# Nanobody recognition of a helical face on a DUF695 protein

## The target surface

The nanobody studied here covers a largely helical surface of its target, a DUF695 domain-containing protein. Acidic and amide side chains lie beside hydrophobic ones on this face, and loops border it. Every structure and every effect on binding described here is computed, not measured.

Target sequence: MSVLDRNVIDFGHEDDDKVTLCISDHIPWDSEILRAHLEVLQDKVNDYLDYIASGQIYEDFGGNGKTPNIKIIFCHKPTKEVEFFLNKIKETVINNEYTFEWIYRPV

Starting nanobody: QLQLVESGGGLVQAGGSMRLSCAASGSISNNVMGWHRQAPGKQRELVAAIYGDLLYYDDSVKGRFTISRDNTKNTVYLQMNSLKVEDTAVYYCARREREPGFGRLYWGQGTQVTVSS

Here is the predicted structure of the unmutated complex.
């Protein structure tokens, strides 16, 4: 499962105080497709926010009452330009009373 | 500016029924709508949600509560039957807007539901 798969949660897990939903992004950072890549990522994050708001997160993972957390796992290290976009996502997710993080995990 | 106004809360005896309403100032047809509750000393929790044909109910309310909506009135309802003392909480309507960019989550002011034994 990956950022390209609309309408699916790539994977998730429950912690003591949070329920974390993960997005797996394997797409290289290429300036020729950067805008399209970021749009796909935005759509995936919005799908996750809808998944949380609709209660499907709790059907699948339990943890109603815990804070939802969205985590993006990148195979390719985000550039500064991408990090600016990620900070915009973080502000939006926090405004929905959820938490947001990302990590770089080379394969 | 989107506004959500809850109504219909109050005091009810255990085993009784109550209907909550949430009137939105704009269209809700393409939004996720939900009812949350927060009991004293507890975290806010999702009680029920509706998104198109997709429905969610927390296990503690399944079979007793029904969420519904009227898109022509931009209103979401929570019909609560067989009420228990444990259902006592402030009930909040929530709306997730999906339109441009990243969607926002909007909350109503809340309405108190008190179930007495």
């Amino acid at each position: 499962m990956s950022v390209l798969d609309r309408n699916v949660i790539d994977f998730g897990h429950e912690d003591d105080d949070k329920v974390t939903l993960c997005i797996s992004d394997h797409i290289p950072w290429d300036s020729e497709i950067l805008r399209a890549h970021l749009e796909v990522l935005q759509d995936k994050v919005n799908d996750y926010l809808d998944y949380i708001a609709s209660g499907q997160i709790y059907e699948d993972f339990g943890g109603n009452g815990k804070t939802p957390n969205i985590k993006i796992i990148f195979c390719h290290k985000p550039t500064k330009e991408v990090e600016f976009f990620l900070n915009k996502i973080k502000e939006t997710v926090i405004n929905n009373e959820y938490t947001f993080e990302w990590i770089y995990r080379p394969v | 500016q989107l506004q959500l106004v809850e109504s219909g809360g109050g005091l009810v005896q255990a085993g009784g029924s109550m209907r909550l309403s949430c009137a939105a100032s704009g269209s809700i047809s393409n939004n996720v709508m939900g009812w949350h509750r927060q009991a004293p000393g507890k975290q806010r929790e999702l009680v029920a949600a509706i998104y198109g044909d997709l429905l969610y109910y927390d296990d503690s309310v399944k079979g007793r509560f029904t969420i519904s909506r009227d898109n022509t009135k931009n209103t979401v309802y929570l019909q609560m039957n067989s009420l228990k003392v444990e259902d006592t909480a402030v009930y909040y309507c929530a709306r997730r807007e999906r339109e441009p960019g990243f969607g926002r989550l909007y909350w109503g002011q809340g309405t108190q539901v008190t179930v007495s034994s």

Numbering is sequential along each chain and follows no antibody scheme. At the start, the binder's CDR3 loop lies across the target helix bearing Q42, N46 and D50 and reaches target I89, T92 and N96. CDR1 meets target D50, A53 and S54, while CDR2 and the framework extend toward target Y58, E59 and N64. Each mutant is made from the running best, initially this starting design.

## The hydrophobic patch and the acidic helix

Y51K, L54K and F102L: predicted binding improves over the starting design. In CDR2, K51 keeps the tyrosine's contact with target S54, and K54 hydrogen bonds to target Q56, against which the leucine only rested. In CDR3, L102 stays on the largely hydrophobic patch of target Q42, V45, I89 and T92, giving up F85 but reaching N46 and L49. Leucine may fit this patch better, although its effect cannot be separated from that of the lysines. All three edits are carried forward.

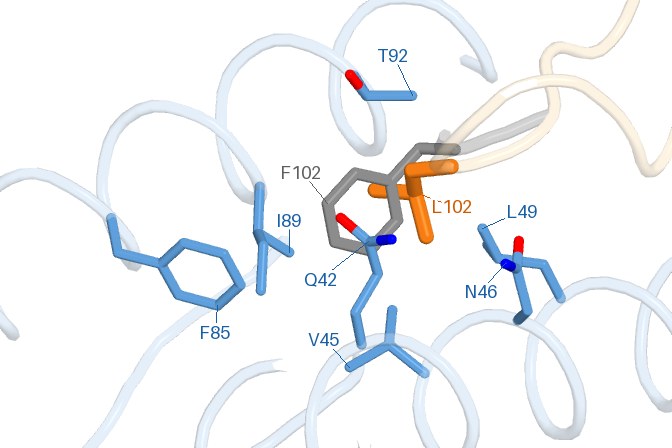
F102L beside target V45, F85, I89 and T92, with the old side chain gray, the new one orange and target residues blue. Dashes in these pictures mark polar contacts in a single prediction; the description keeps to bonds found in a majority of the models.

Relative to the running best, N31D and R96L make the nanobody a better predicted binder. Binder position 31 has no stable contact before or after. L96 still lies against target L49, D50 and A53, but loses the arginine's hydrogen bonding to N46 and salt bridge to D50. Binder K51 now pairs with target D50, while binder R98 lets go of target N46 and D47. Plausibly, leucine suits the nonpolar part of the helix while lysine takes over the charge pairing. This mutant becomes the running best.

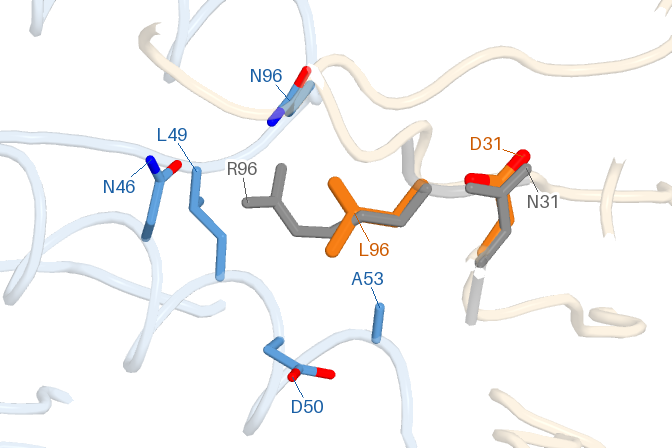
R96L and N31D, shown with target N46, L49, D50 and A53.

For the binder carrying V32L, Y56K, L96V and G101R, predicted association is strongly disfavored relative to the running best. Beforehand, binder V32 and L96 meet around target A53, binder Y56 covers target G55, Y58 and E59, and binder G101 makes a backbone hydrogen bond to target N46. The mutant cannot be placed reliably, so contacts cannot identify the damaging edit.

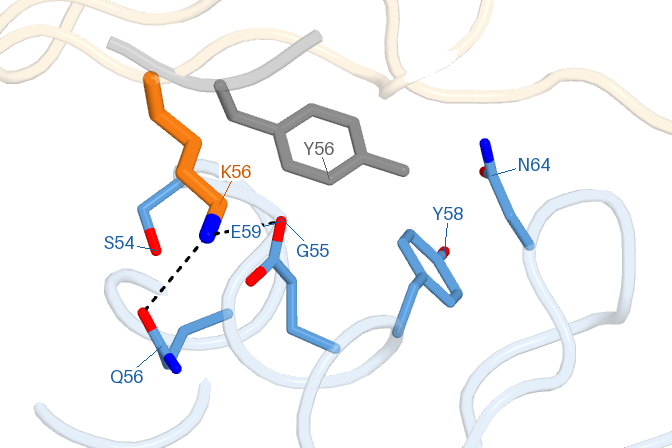
Y56K, shown with target G55, Y58 and E59.

## CDR1 and the end of CDR3

With S29A, V32I and R104I, predicted binding stays put. The larger I32 adds target D50 to the valine's contacts with A53 and S54, but binder K51 loses its salt bridge to D50, perhaps an even trade. Binder position 29 remains out of contact, and I104 loses the arginine's faint touch on target N96. The edits are not kept.

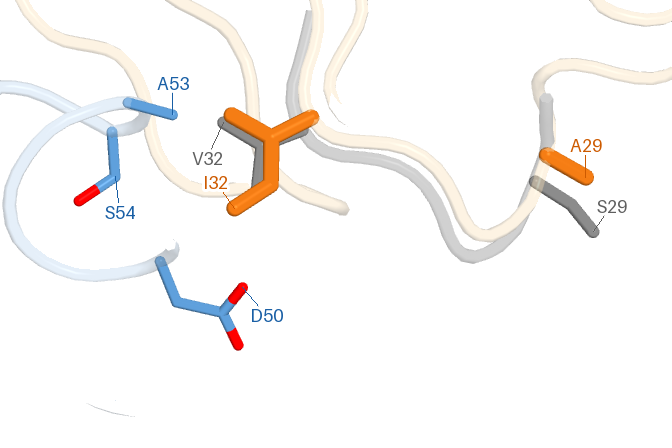
V32I and S29A, shown with target D50, A53 and S54.

V32I with L105I is expected to leave the complex about as stable as before. Binder I32 again reaches target D50, while binder K51 exchanges its salt bridge for contact with target S54. Binder I105 preserves the packing and backbone hydrogen bond at target N96 and also reaches target Y98. The added packing brings no evident benefit, and the running best stands.

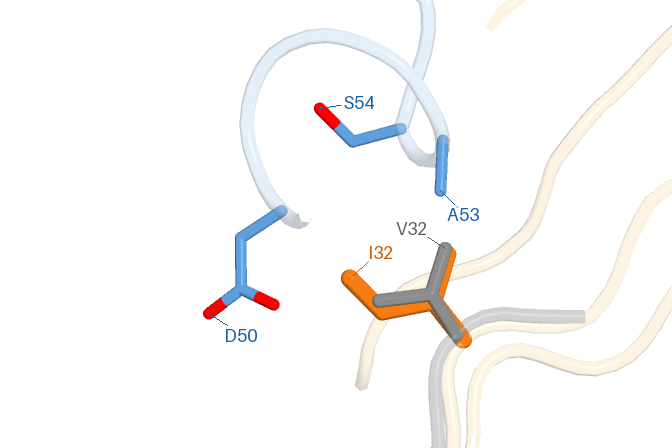
V32I beside target D50, A53 and S54.

## The CDR3 tip and the CDR2 flank

Carrying G101A, G103T and R104K, the binder is predicted to bind worse than the running best. The backbone hydrogen bond of binder residue 101 moves from target N46 to Q42, and binder K104 grazes target T92 instead of N96. Binder T103 gains packing and hydrogen bonding with target N46, yet binder L102 loses target V45. Side chains in place of the flanking glycines may shift the leucine on its patch.

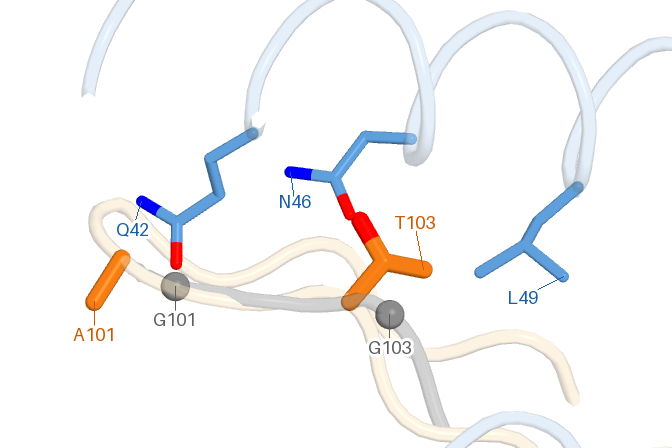
G103T and G101A, shown with target Q42, N46 and L49.

Y56H, R98Y and L102D: predicted binding deteriorates sharply. Binder H56 loses target Y58 but hydrogen bonds to E59, and binder Y98 rests on target N46 in place of the arginine's salt bridge to D50. Binder L96 also loses D50. Aspartate at binder position 102 only skims the surface that leucine covered, probably because burying a charge against target V45 and I89 is costly.

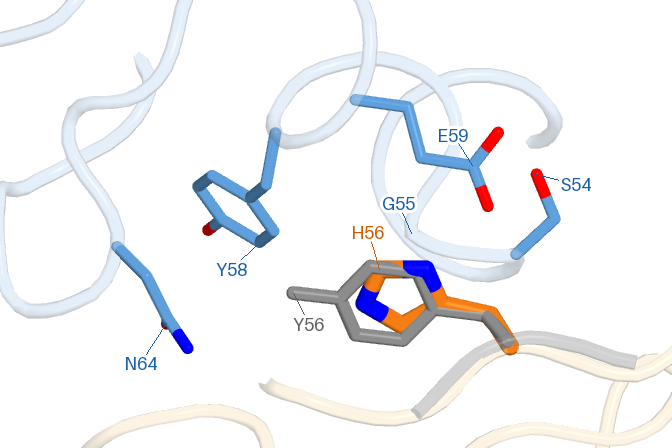
Y56H beside target G55, Y58 and E59.

Relative to the running best, V32I and K54R give an equivalent predicted binder. Binder K54 no longer has a stable contact in the running best, and arginine restores the hydrogen bond to target Q56. Binder I32 again gains target D50 as the K51 salt bridge disappears. The restored bond may be worth little in competition with water, and neither edit is retained.

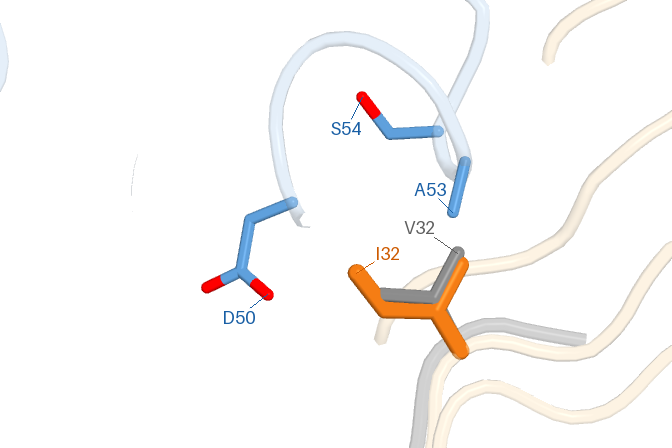
V32I, shown with target D50, A53 and S54.

For the mutant with Y56M, G101N, L102Y and L105I, computed association is heavily disfavored. Binder M56 loses target Y58, binder N101 loses the backbone bond to target N46, and binder Y102 only brushes the patch, without V45 or I89. New contacts from binder I105 to target Y98 and from binder E45 to target N64 do not compensate. Since phenylalanine occupies the patch in the starting design, the tyrosine hydroxyl or the altered neighboring glycine is a likelier obstacle there than ring size.

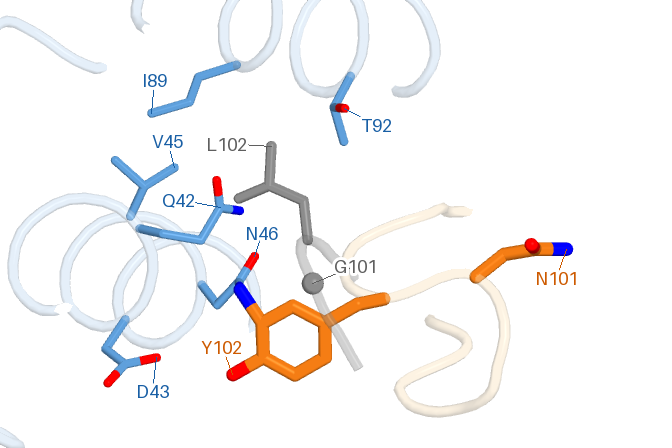
L102Y and G101N, shown with target Q42, V45, N46, I89 and T92.

With K51N, Y56T, R98Y and G103L, predicted binding goes down steeply. The edits remove the positive charges paired with target D50, the ring lying on target Y58 and a glycine bonded to target N46. Any of these losses could matter, but no dependable model of the complex emerges to distinguish them.

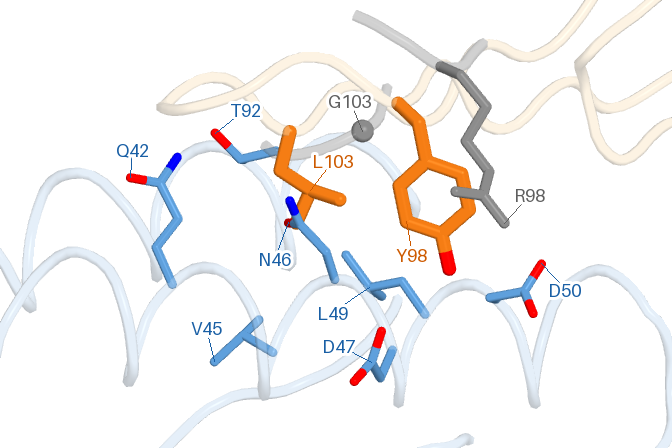
G103L and R98Y, shown with target N46, D47, L49 and D50.

## The helix center and its borders

A49N with L96W is expected to weaken the complex. Binder N49 keeps the alanine's contact with target S54 and adds hydrogen bonds to the backbone of A53 and S54. Binder W96 retains the leucine's packing and hydrogen bonds to target D50. However, binder V32 loses target A53 and S54, and binder R98 moves from target D50 to N46 and D47. The larger side chains seem to gain their contacts by displacing their neighbors.

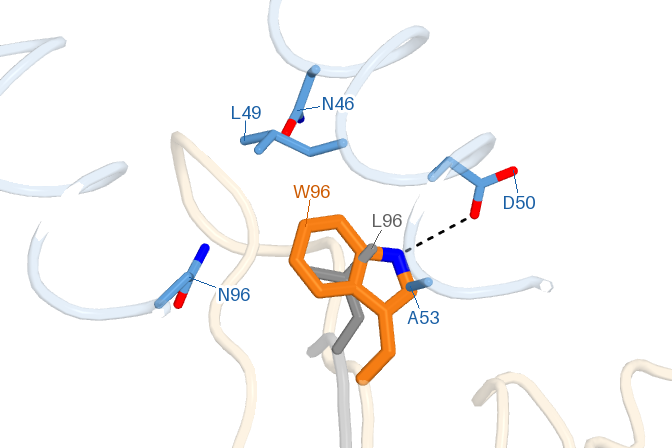
L96W beside target L49, D50 and A53.

Carrying V32Y, D58L, L102T and G103N, the binder is predicted to bind far worse than the running best. The edits place a bulky ring where valine met target A53 and S54, remove the carboxylate bonded to target N64, and make the CDR3 tip more polar beside target V45 and N46. The mutant's position on the target is too uncertain to assign a cause.

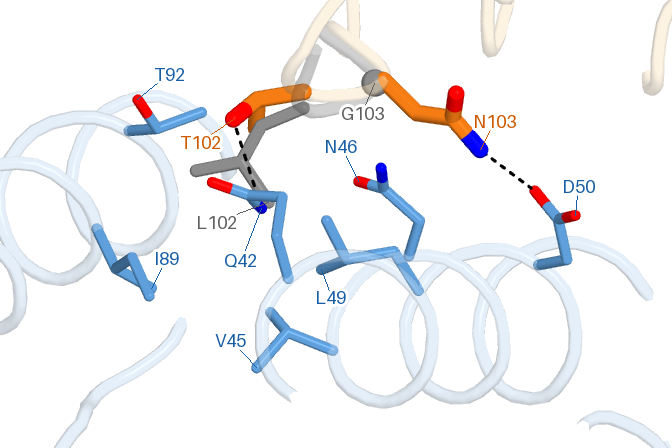
L102T and G103N, shown with target V45, N46, I89 and T92.

E97H, E99S, R104T and L105I: predicted binding holds steady. Binder positions 97 and 99 make no lasting contact in either form, and binder T104, like the arginine, only grazes the target. Binder I105 again adds target Y98 while holding N96, and binder L102 gains target L49. These CDR3 positions appear tolerant, though the edits are not adopted.

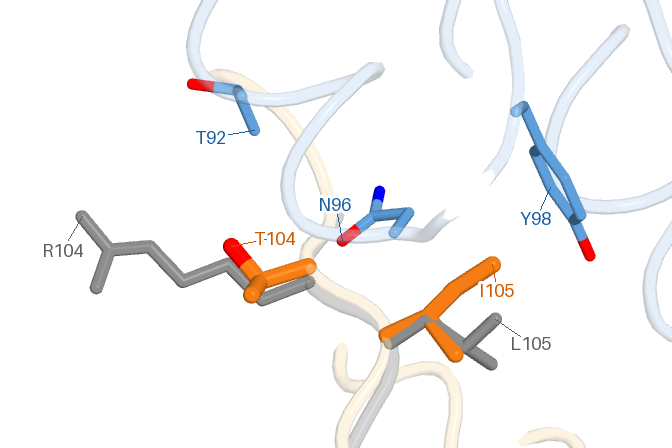
L105I and R104T, shown with target T92, N96 and Y98.

Relative to the running best, V32Q and Y56H leave predicted affinity about equal. Binder Q32 keeps target A53 and S54, and binder H56 again trades target Y58 for a hydrogen bond to E59. Framework residues Q43 and R44 gain contacts with target T67 and E97, while binder K51 loses its salt bridge and binder L105 leaves target N96. The mutant is not kept, but it suggests that the earlier drop with Y56H owes more to R98Y or L102D.

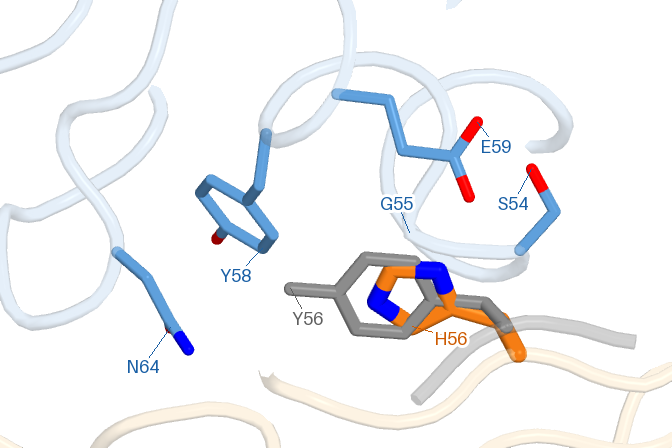
Y56H, shown with target G55, Y58, E59 and N64.

## Around target N46 and D50

For the binder carrying A49H, K54N, D58R and G103H, predicted association is strongly disfavored. Histidines replace very small residues next to target S54 and N46, and the side chain bonded to target N64 reverses its charge. Crowding is plausible, but there is no trustworthy bound structure in which to check it.

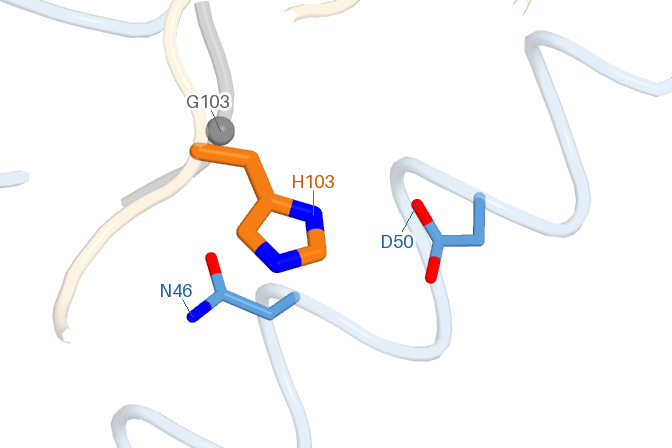
G103H, shown with target N46 and D50.

With K51E, L96V, L102I and G103E, predicted binding falls a long way. Glutamate replaces both the lysine paired with target D50 and a glycine bonded to target N46, so repulsion from the acidic helix is a reasonable inference. The β-branched replacements may also fit less well than the leucines, but the mutant has no reliable placement from which to read new contacts.

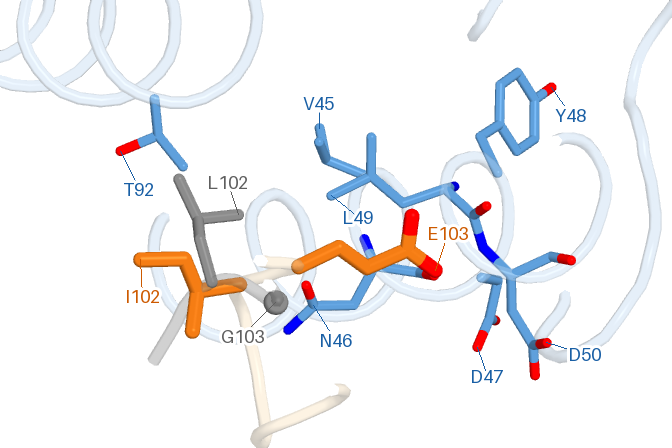
L102I and G103E laid onto the earlier design's pose, with target V45, N46, D47 and D50.

V32I with K51Y is expected to leave the strength of the complex essentially unchanged. The restored tyrosine only brushes target D50, but binder I32 and R98 both gain packing against that aspartate. Elsewhere, binder Q43 bonds to target T67 and binder L105 releases target N96. The K51 salt bridge thus appears dispensable in this setting, and the running best remains.

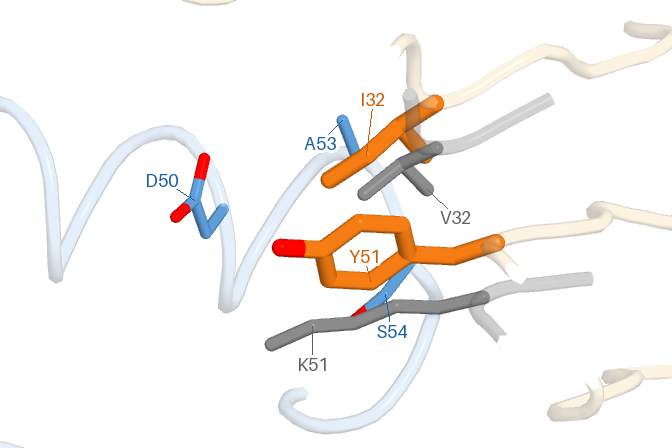
V32I and K51Y, shown with target D50, A53 and S54.

## The rim near target N96

Carrying V32P, D58G, G103P and L105R, the binder is predicted to bind far worse. Binder P32 loses target S54, and binder G58 loses the hydrogen bond to target N64. Binder P103 presses against target N46 and L49 without the glycine's backbone bond, while binder R105 exchanges the backbone bond to target N96 for a hydrogen bond to target Y98. As in the G103T mutant, binder L102 slips off target V45, again suggesting a distorted loop tip.

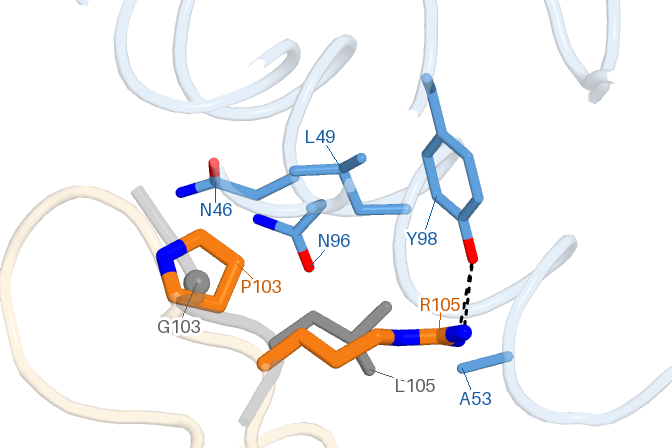
G103P and L105R, shown with target N46, L49, N96 and Y98.

D53E, L55T, E97H and R104I: predicted binding improves over the running best. Binder positions 53, 55 and 97 have no stable target contact before or after, and binder I104 lightly touches target T92 as well as N96. The contacts do not explain the gain. E97H and R104I each appear in an earlier neutral mutant, so an indirect effect of the CDR2 edits, or of the combination, is possible. All four edits are kept.

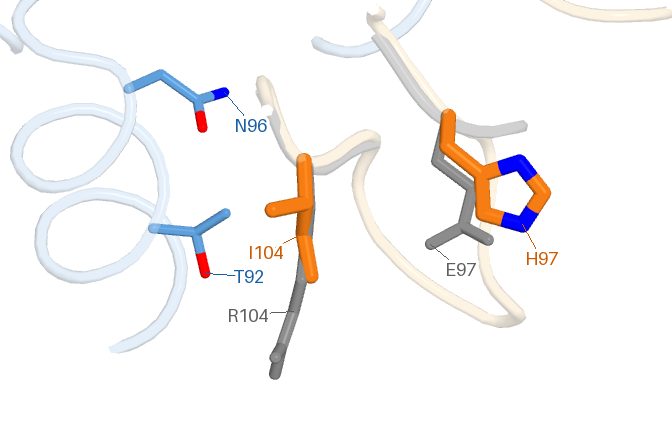
R104I and E97H, shown with target T92 and N96.

## The whole interface

This last mutant is the best design overall, with far better predicted binding than the start. It carries N31D, Y51K, D53E, L54K, L55T, R96L, E97H, F102L and R104I.

Final sequence: QLQLVESGGGLVQAGGSMRLSCAASGSISNDVMGWHRQAPGKQRELVAAIKGEKTYYDDSVKGRFTISRDNTKNTVYLQMNSLKVEDTAVYYCARLHREPGLGILYWGQGTQVTVSS

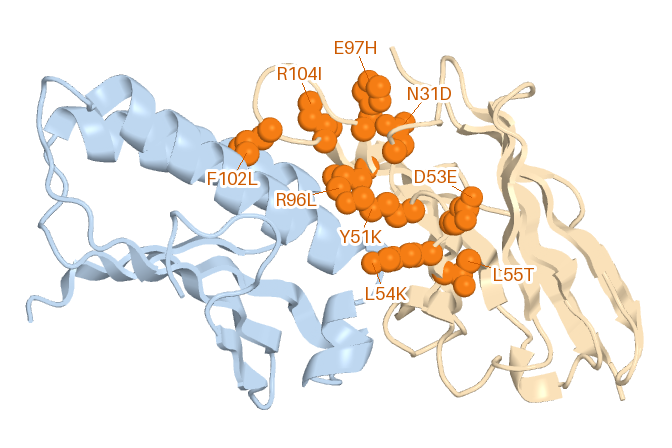
The final complex, with the target pale blue, the binder pale orange and side chains that differ from the start as orange spheres.

The predictions favor a CDR3 that sets L102 on target Q42, V45, I89 and T92, and L96 on target L49, D50 and A53. Glycines at binder positions 101 and 103 make backbone hydrogen bonds to target N46, while leucine or isoleucine at 105 holds target N96. Positive side chains at binder positions 51 and 98 complement target D50, although the lysine's salt bridge can be traded for other contacts.

On the flank, the favored design keeps a small A49 against target S54, an aromatic Y56 over target G55, Y58 and E59, and D58 bonded to target N64. Binder position 32 accepts valine, isoleucine or glutamine. Framework R44 and L46, which meet target E97 and Y58 respectively, are untested.

The predictions argue against replacing the CDR3 glycines, putting polar residues at binder position 102, bringing acids toward target D50, or adding bulk at binder positions 49 and 96 together. Each warning is an inference from mutants with several edits. Overall, they favor a well-seated hydrophobic loop tip with its backbone bonds intact over extra contacts that displace it or its neighbors.